Biochemist: What surface does the binder cover on this target, an Amphi-Trp domain-containing protein from Thermodesulfobacteriota?

Structural biologist: The site takes in the end of a helix, neighbouring strands and several loops, including a stretch near the C-terminus. The structures and all effects on binding come from a model's predictions, and none is measured.

Biochemist: The target sequence is: MGREKLLFKSEEKKNSAEIVAFLRNIADKIEQDGSMTLLQGEDRVVLDFPSSMTMEIKVEDEEKRRKGTKRTFEIELEWYPDSDYKQRSVVIE

The starting nanobody, numbered sequentially rather than by an antibody scheme, is: EVQLVESGGGLVQTGDSLRLSCAASGSTSSITSSAWFRQAPGKQRELVARVNTDGFTIYADFAKVRFTISRDTAKQTVYLQMSSLRPEDTAVYYCAVNADYRRYWGQGTQVTVSS

This is the structural model for those sequences.
């Protein structure tokens, strides 16, 4: 387990329509450009998406002292940006 | 820092082929993708094609049939082979690379396609 470096962080309250628009924009960038630039003020991160990624989906509940149950839905895309990954199939000789 | 030098632009006729080259120098080991963009007068810059270091490619719809992006890693050069050129392909073509979470641009090369 290595040390994590934070390259970009944003936290915003959005209504449903804003969330839908943001997710569609991400999908368009992956499909049409293979790349995405995240901008907030002077913070800028350029991401290159490989042909395949690990997509992890997680739903969690956390009990908060005053507000009760907090539910989180997380979609995470993971890849190794410098890797020349090749999938190896099982072979019968 | 990555420096980019484009070449191969020029004036051609409808139906001609043309190959653009982009030579990269500097911190080239950090490059994760290389791309060609174009910008016609009065229009926004648009992606033509992108290739990642793993060979994965993405093409704009207008380029999928007529253009091919390729990379020579030994020479640190990316190419755009353009065929069946049309007047609407007239634009300044820009080389771009993504490296170390940043994007670097060349100065552009003009391609003009006459009818």
């Amino acid at each position: 387990m290595g040390r994590e470096k934070l390259l970009f962080k944003s936290e915003e309250k959005k209504n449903s329509a804003e969330i839908v628009a943001f997710l569609r924009n991400i999908a368009d960038k992956i499909e049409q450009d293979g790349s995405m630039t995240l901008l907030q003020g002077e913070d800028r991160v350029v991401l290159d998406f490989p042909s395949s990624m690990t997509m992890e989906i997680k739903v969690e509940d956390e009990e908060k002292r005053r507000k009760g149950t907090k539910r989180t839905f997380e979609i995470e895309l993971e890849w190794y940006p410098d890797s020349d990954y090749k999938q190896r199939s099982v072979v019968i000789e | 820092e990555v420096q980019l030098v484009e070449s191969g632009g020029g004036l051609v006729q409808t139906g001609d082929s043309l190959r653009l080259s982009c030579a990269a120098s500097g911190s080239t080991s950090s490059i994760t993708s290389s791309a060609w963009f174009r910008q016609a007068p009065g229009k926004q810059r648009e992606l033509v094609a992108r290739v990642n270091t793993d060979g994965f490619t993405i093409y704009a719809d207008f380029a999928k049939v007529r253009f091919t992006i390729s990379r020579d890693t030994a020479k640190q050069t990316v190419y755009l082979q353009m065929s069946s050129l049309r007047p609407e392909d007239t634009a300044v073509y820009y080389c771009a690379v993504n490296a170390d979470y940043r994007r670097y641009w060349g100065q552009g090369t003009q391609v003009t396609v006459s009818s």

Each round mutates the baseline, the best design so far. We begin with I58Q/N98E/Y101V, the first in CDR2 and the others in CDR3. What happens?

Structural biologist: The set is predicted to be harmful. It makes position 58 polar, 98 acidic and 101 smaller. Neither the starting design nor this variant settles into a reliable pose, so contacts cannot explain the decline.

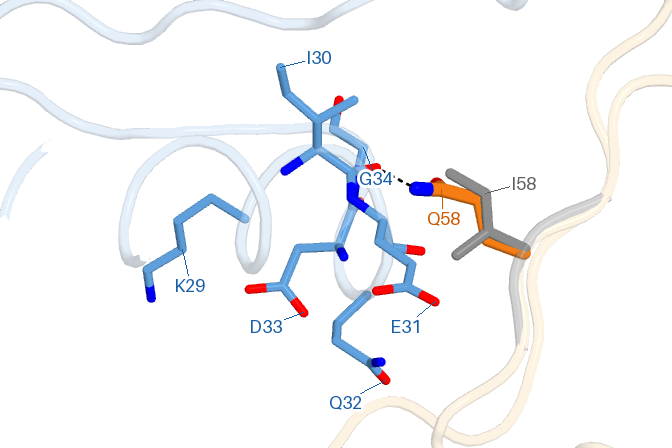
Close-up of I58Q near target K29 through G34, with the old side chain gray, the new one orange and target residues blue. Dashes in these pictures mark polar contacts in a single prediction; the text follows the consensus of the predictions, so the two can differ.

Biochemist: What about S33T/N52W/D54S, spanning CDR1 and CDR2?

Structural biologist: These mutations are also predicted to be harmful. They add a methyl group, introduce a bulky ring and remove a negative charge, but the binder's placement stays too uncertain to say which matters.

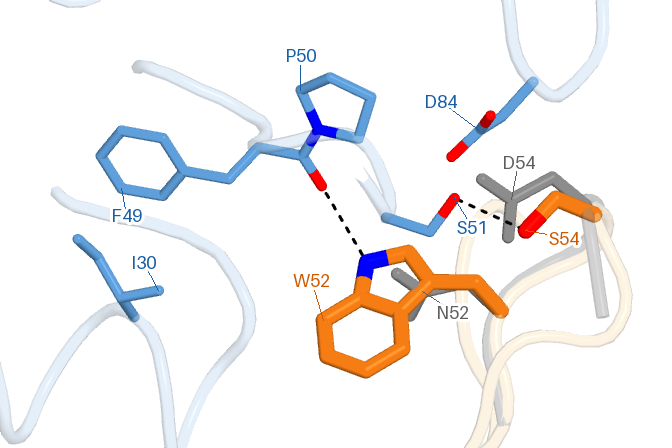
N52W and D54S beside target I30, F49, P50, S51 and D84.

Biochemist: And R50G in CDR2 with R103K in CDR3?

Structural biologist: The prediction is that they are harmful. Both remove an arginine's guanidinium group, a versatile hydrogen-bond donor, though lysine keeps the charge. Again there is no dependable interface to inspect.

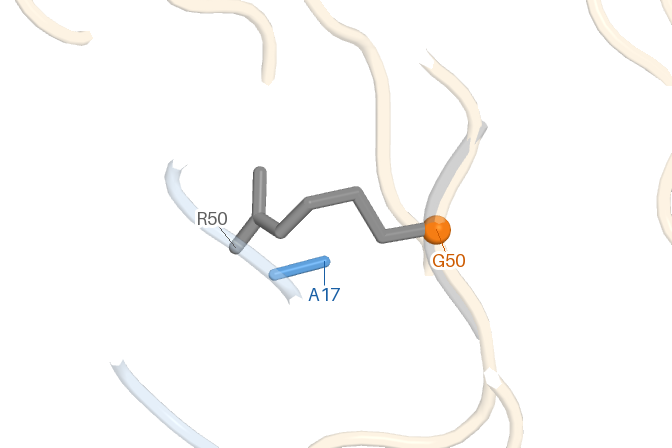
R50G shown with target A17.

Biochemist: How does I58L do alone?

Structural biologist: It is predicted to be harmful, although it only moves a branch point in this CDR2 side chain. With the pose unresolved, the reason is unclear.

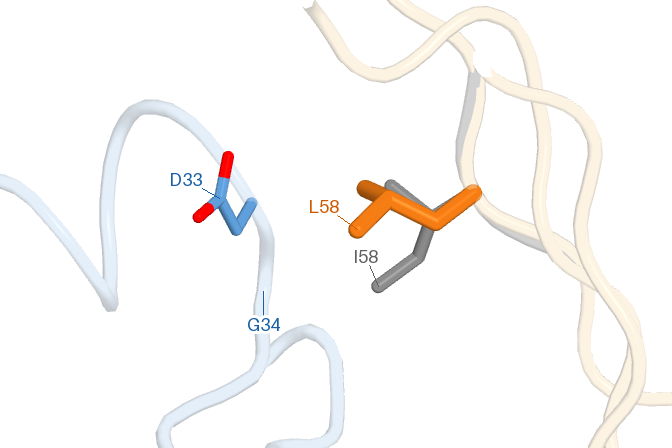
I58L near target D33 and G34.

Biochemist: What does Y101R do in CDR3?

Structural biologist: Trading that aromatic ring for a positive charge is predicted to be harmful. No convincing pose emerges, and the starting sequence remains the baseline.

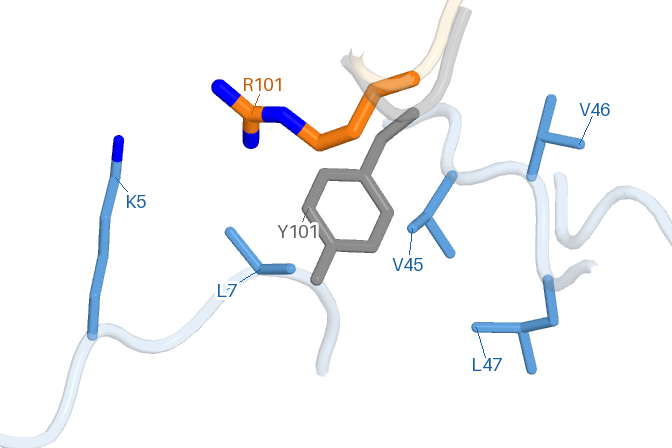
Y101R with target K5, L7, V45, V46 and L47.

Biochemist: Next is T53R/Y101L, in CDR2 and CDR3.

Structural biologist: This pair is predicted to be helpful and becomes the baseline. A credible pose now appears. The binder's R53 lies against target D82 and hydrogen-bonds to its backbone. The binder's L101 rests on target L7 and V45, while its main chain hydrogen-bonds to that of target V46.

Leucine plausibly suits that hydrophobic patch, and arginine suits an acidic loop. Since they arrive together, neither can take the credit alone.

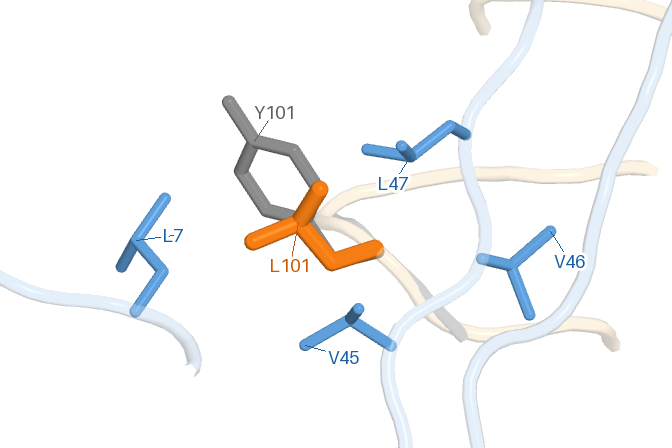
Y101L with target L7, V45, V46 and L47.

Biochemist: From there, what comes of R53L/I58W, both in CDR2?

Structural biologist: They are predicted to be harmless, leaving things about level, so the baseline stays. L53 gives up arginine's hydrogen bond and lies along target D82, S83 and D84. W58 keeps isoleucine's contact with target Q32 and D33, reaches G34, and hydrogen-bonds to the backbone of I30 and E31.

Elsewhere, binder L47 and R50 close against target D33, with R50 forming a salt bridge. Binder T32 loses touch with target P81, and binder D54 with target P50. The gains and losses may simply cancel.

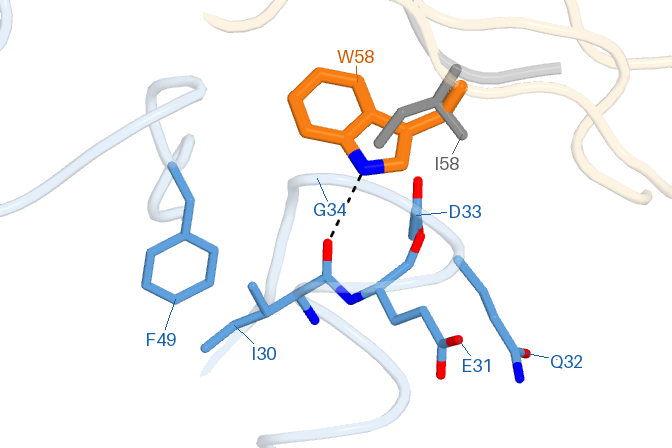
I58W beside target I30 through G34 and F49.

Biochemist: How about D54G in CDR2, together with N98D/L101Y in CDR3?

Structural biologist: That combination is predicted to be very harmful, and the pose dissolves. In the baseline, binder D54 touches target P50 and hydrogen-bonds to S51, using a side chain that glycine lacks. Binder N98 hydrogen-bonds to target S35 and D48, so aspartate there would face another negative charge. Tyrosine also replaces the leucine on the hydrophobic patch. Any of these could contribute.

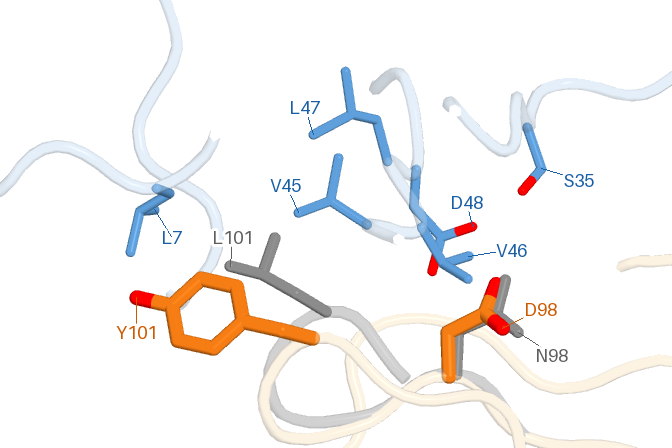
L101Y and N98D overlaid on the baseline pose, near target L7, S35 and V45 through D48.

Biochemist: What is the effect of R102P in CDR3?

Structural biologist: It is predicted to be severely harmful, with no reliable pose left. The binder's R102 only grazes target V46, so lost side-chain contact hardly explains it. Proline restricts the backbone and has no amide hydrogen, and I suspect it disturbs the pairing of neighbouring L101 with the target strand.

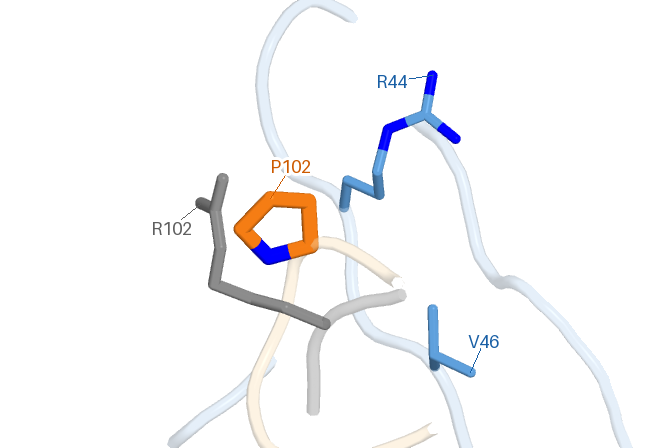
R102P overlaid on the baseline pose, near target R44 and V46.

Biochemist: And N52P/I58E in CDR2, with R103E in CDR3?

Structural biologist: Together they are predicted to be strongly harmful, and the binder can no longer be placed with confidence. In the baseline, N52 hydrogen-bonds to the backbone of target F49, R103 hydrogen-bonds to target S35, and I58 sits against target Q32 and D33. The mutations remove hydrogen-bond donors and bring negative charge toward an acidic surface. Both seem unfavourable, but their effects cannot be separated.

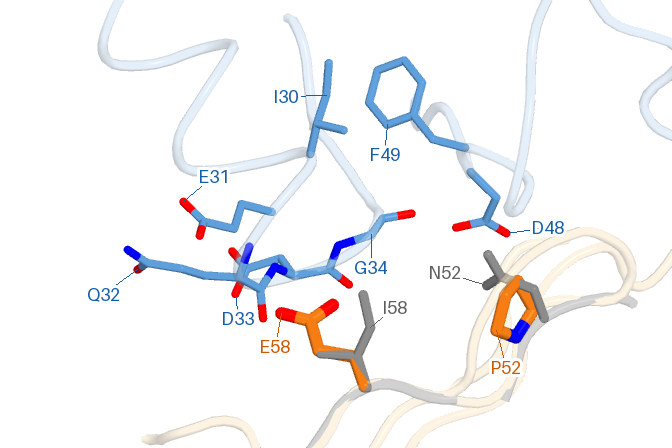
I58E and N52P overlaid on the baseline pose, near target I30 through G34, D48 and F49.

Biochemist: What does L101F do by itself?

Structural biologist: It is predicted to be harmful, though the pose survives. In CDR3, F101 keeps leucine's contacts with target L7 and V45 and the backbone bond to V46, and even reaches target L47. Over in CDR1, however, binder T32 loses contact with target P81. Perhaps the rigid ring shifts the binder slightly. Touching more of the target at one position need not improve the whole fit.

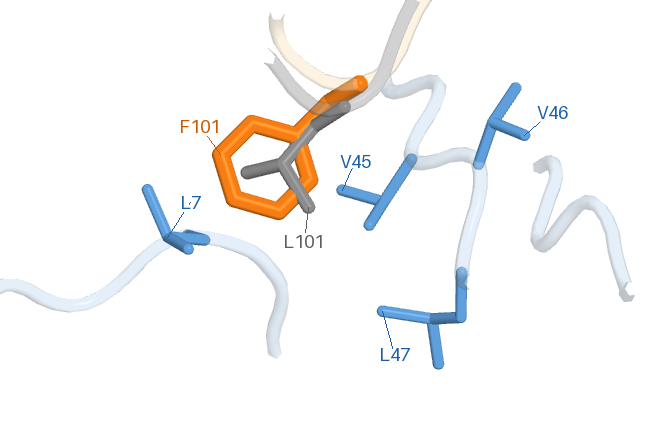
L101F with target L7, V45, V46 and L47.

Biochemist: How does R50V fare in CDR2?

Structural biologist: The prediction is that it is very harmful, and the pose is lost. The binder's R50 hydrogen-bonds to the backbone of target D33 and lies against S35. Valine is short, neutral and has no side-chain donor, so arginine's reach and polarity probably matter here. The earlier decline with glycine fits, although that round also changed position 103.

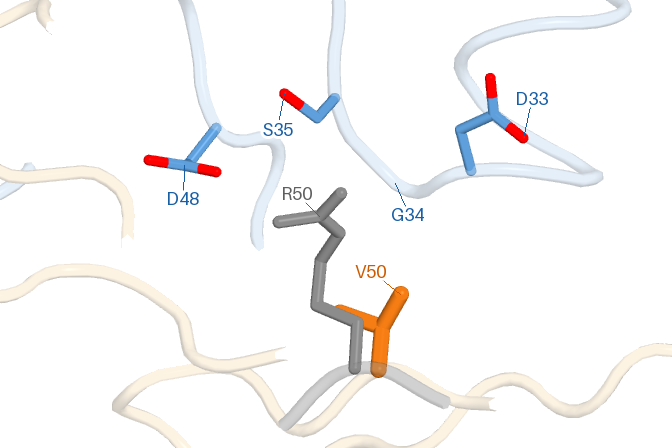
R50V with target D33, G34, S35 and D48.

Biochemist: Next, T32A in CDR1 with N98P in CDR3.

Structural biologist: This pair is predicted to be highly harmful, leaving no trustworthy pose. Binder T32 and N98 both hydrogen-bond to target D48. T32 also touches target P81, while N98 bonds to target S35 and rests on V46. Neither replacement has a polar side chain, so the target's aspartate probably loses partners, and proline may distort CDR3 as well.

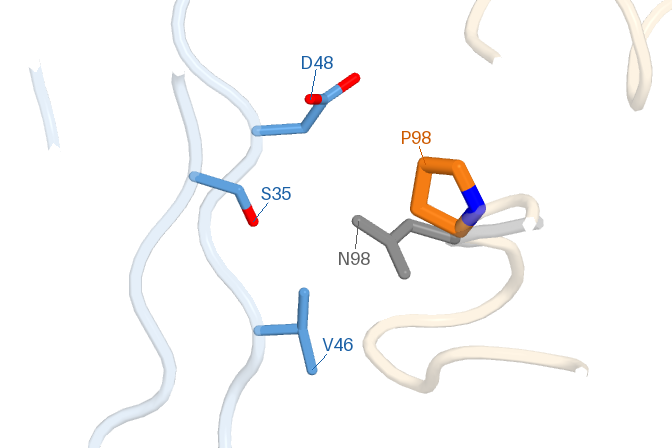
N98P with target S35, V46 and D48.

Biochemist: What about F56R in CDR2?

Structural biologist: On its own it is predicted to be helpful, and it joins the baseline. Phenylalanine simply rests against target S51. Arginine keeps that contact and adds hydrogen bonds to the backbone of target I30 and F49, while framework residue L47 of the binder meets target D33. The likely advantage is a long side chain that donates to backbone carbonyls, which a phenyl ring cannot do.

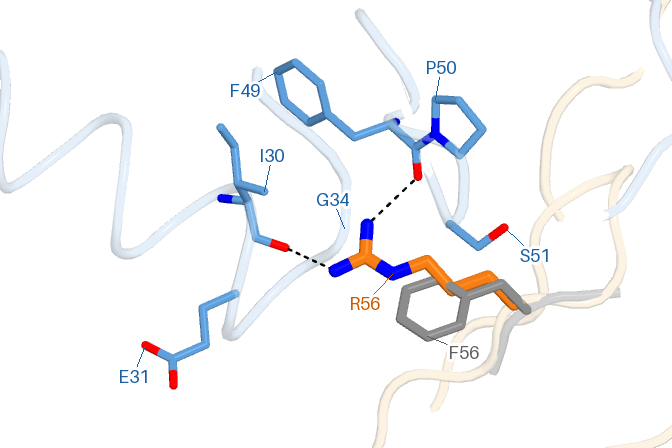
F56R among target I30, E31, G34, F49, P50 and S51.

Biochemist: What happens with S33R in CDR1 and D54S/I58L in CDR2?

Structural biologist: They are predicted to be very harmful, and the placement becomes uncertain again. Binder S33 sits close against target D48, hydrogen-bonding through both side chain and backbone. Arginine offers a complementary charge but may be too large for the space. The round also alters binder D54, which bonds to target S51, and binder I58, which rests on target Q32 and D33, so crowding is only one possible cause.

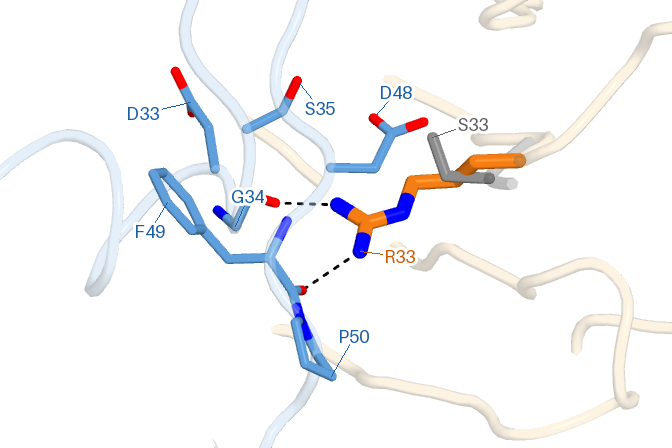
S33R with target D33, G34, S35, D48, F49 and P50.

Biochemist: And T32S in CDR1 with D54M/T57F in CDR2?

Structural biologist: This set is predicted to be helpful and becomes the baseline. Binder S32 keeps the hydrogen bond to target D48 but drops threonine's packing against D48 and P81. M54 gives up aspartate's hydrogen bonds to target S51 and spreads across target D48, F49, P50, W79 and P81. Position 57 makes no consistent contact before or after.

Nearby, binder R53 gains a main-chain hydrogen bond with target Y85, and binder R56 reaches target P50. Binder S33 loses its packing and backbone bond to target D48, keeping the side-chain bond. Flexible, nonpolar methionine seems well suited to those prolines and aromatic rings, but no variant isolates it.

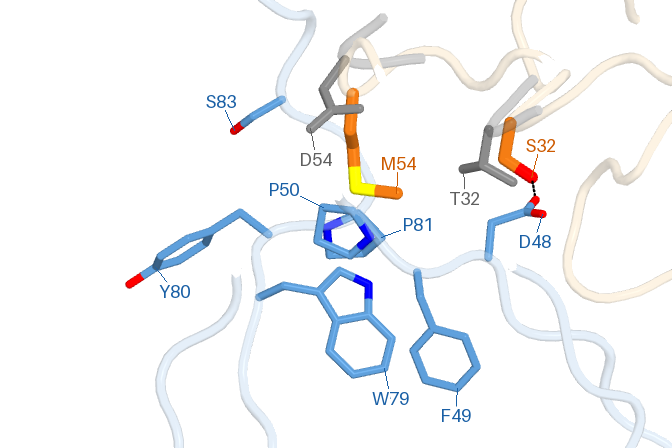
D54M and T32S with target D48, F49, P50, W79, Y80, P81 and S83.

Biochemist: Which design comes out best overall?

Structural biologist: That one, carrying T32S/T53R/D54M/F56R/T57F/Y101L. It is predicted to be far better than the start, although confidence in its interface is only moderate.

Its sequence is: EVQLVESGGGLVQTGDSLRLSCAASGSTSSISSSAWFRQAPGKQRELVARVNRMGRFIYADFAKVRFTISRDTAKQTVYLQMSSLRPEDTAVYYCAVNADLRRYWGQGTQVTVSS

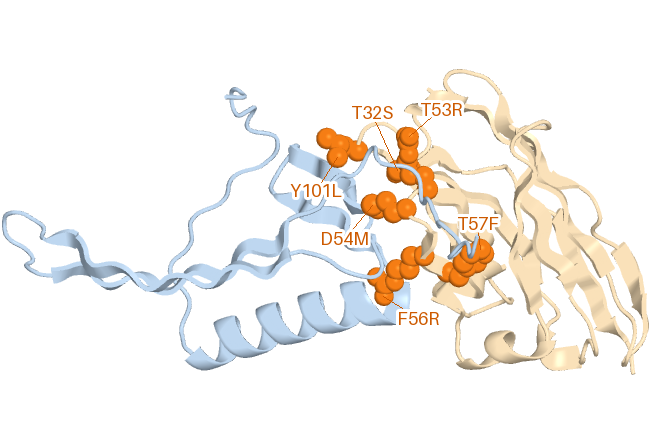
The whole final complex, with the target pale blue, the binder pale orange and side chains that differ from the start as orange spheres.

Biochemist: So what does this target want from a binder?

Structural biologist: The predictions favor small polar side chains around target D48, supplied by binder S32, S33 and N98. They favor long, positive donors around that centre. Binder R50 forms a salt bridge with target D33, R56 bonds to the backbone of target I30, and R103 bonds to target S35. Binder R53 pairs with target D84, though leucine is tolerated there alongside I58W. Binder N52 adds a bond to the backbone of target F49.

Nonpolar contacts complete the modelled interface: leucine rather than phenylalanine at binder 101, against target L7 and V45, and probably methionine at binder 54, against target P50, W79 and P81.

The predictions argue most directly against shortening binder R50 to valine or putting proline at 102. More tentatively, because these mutations come in groups, they disfavor acidic residues at binder 58, 98 and 103, proline at 52 or 98, and a bulky side chain at 33.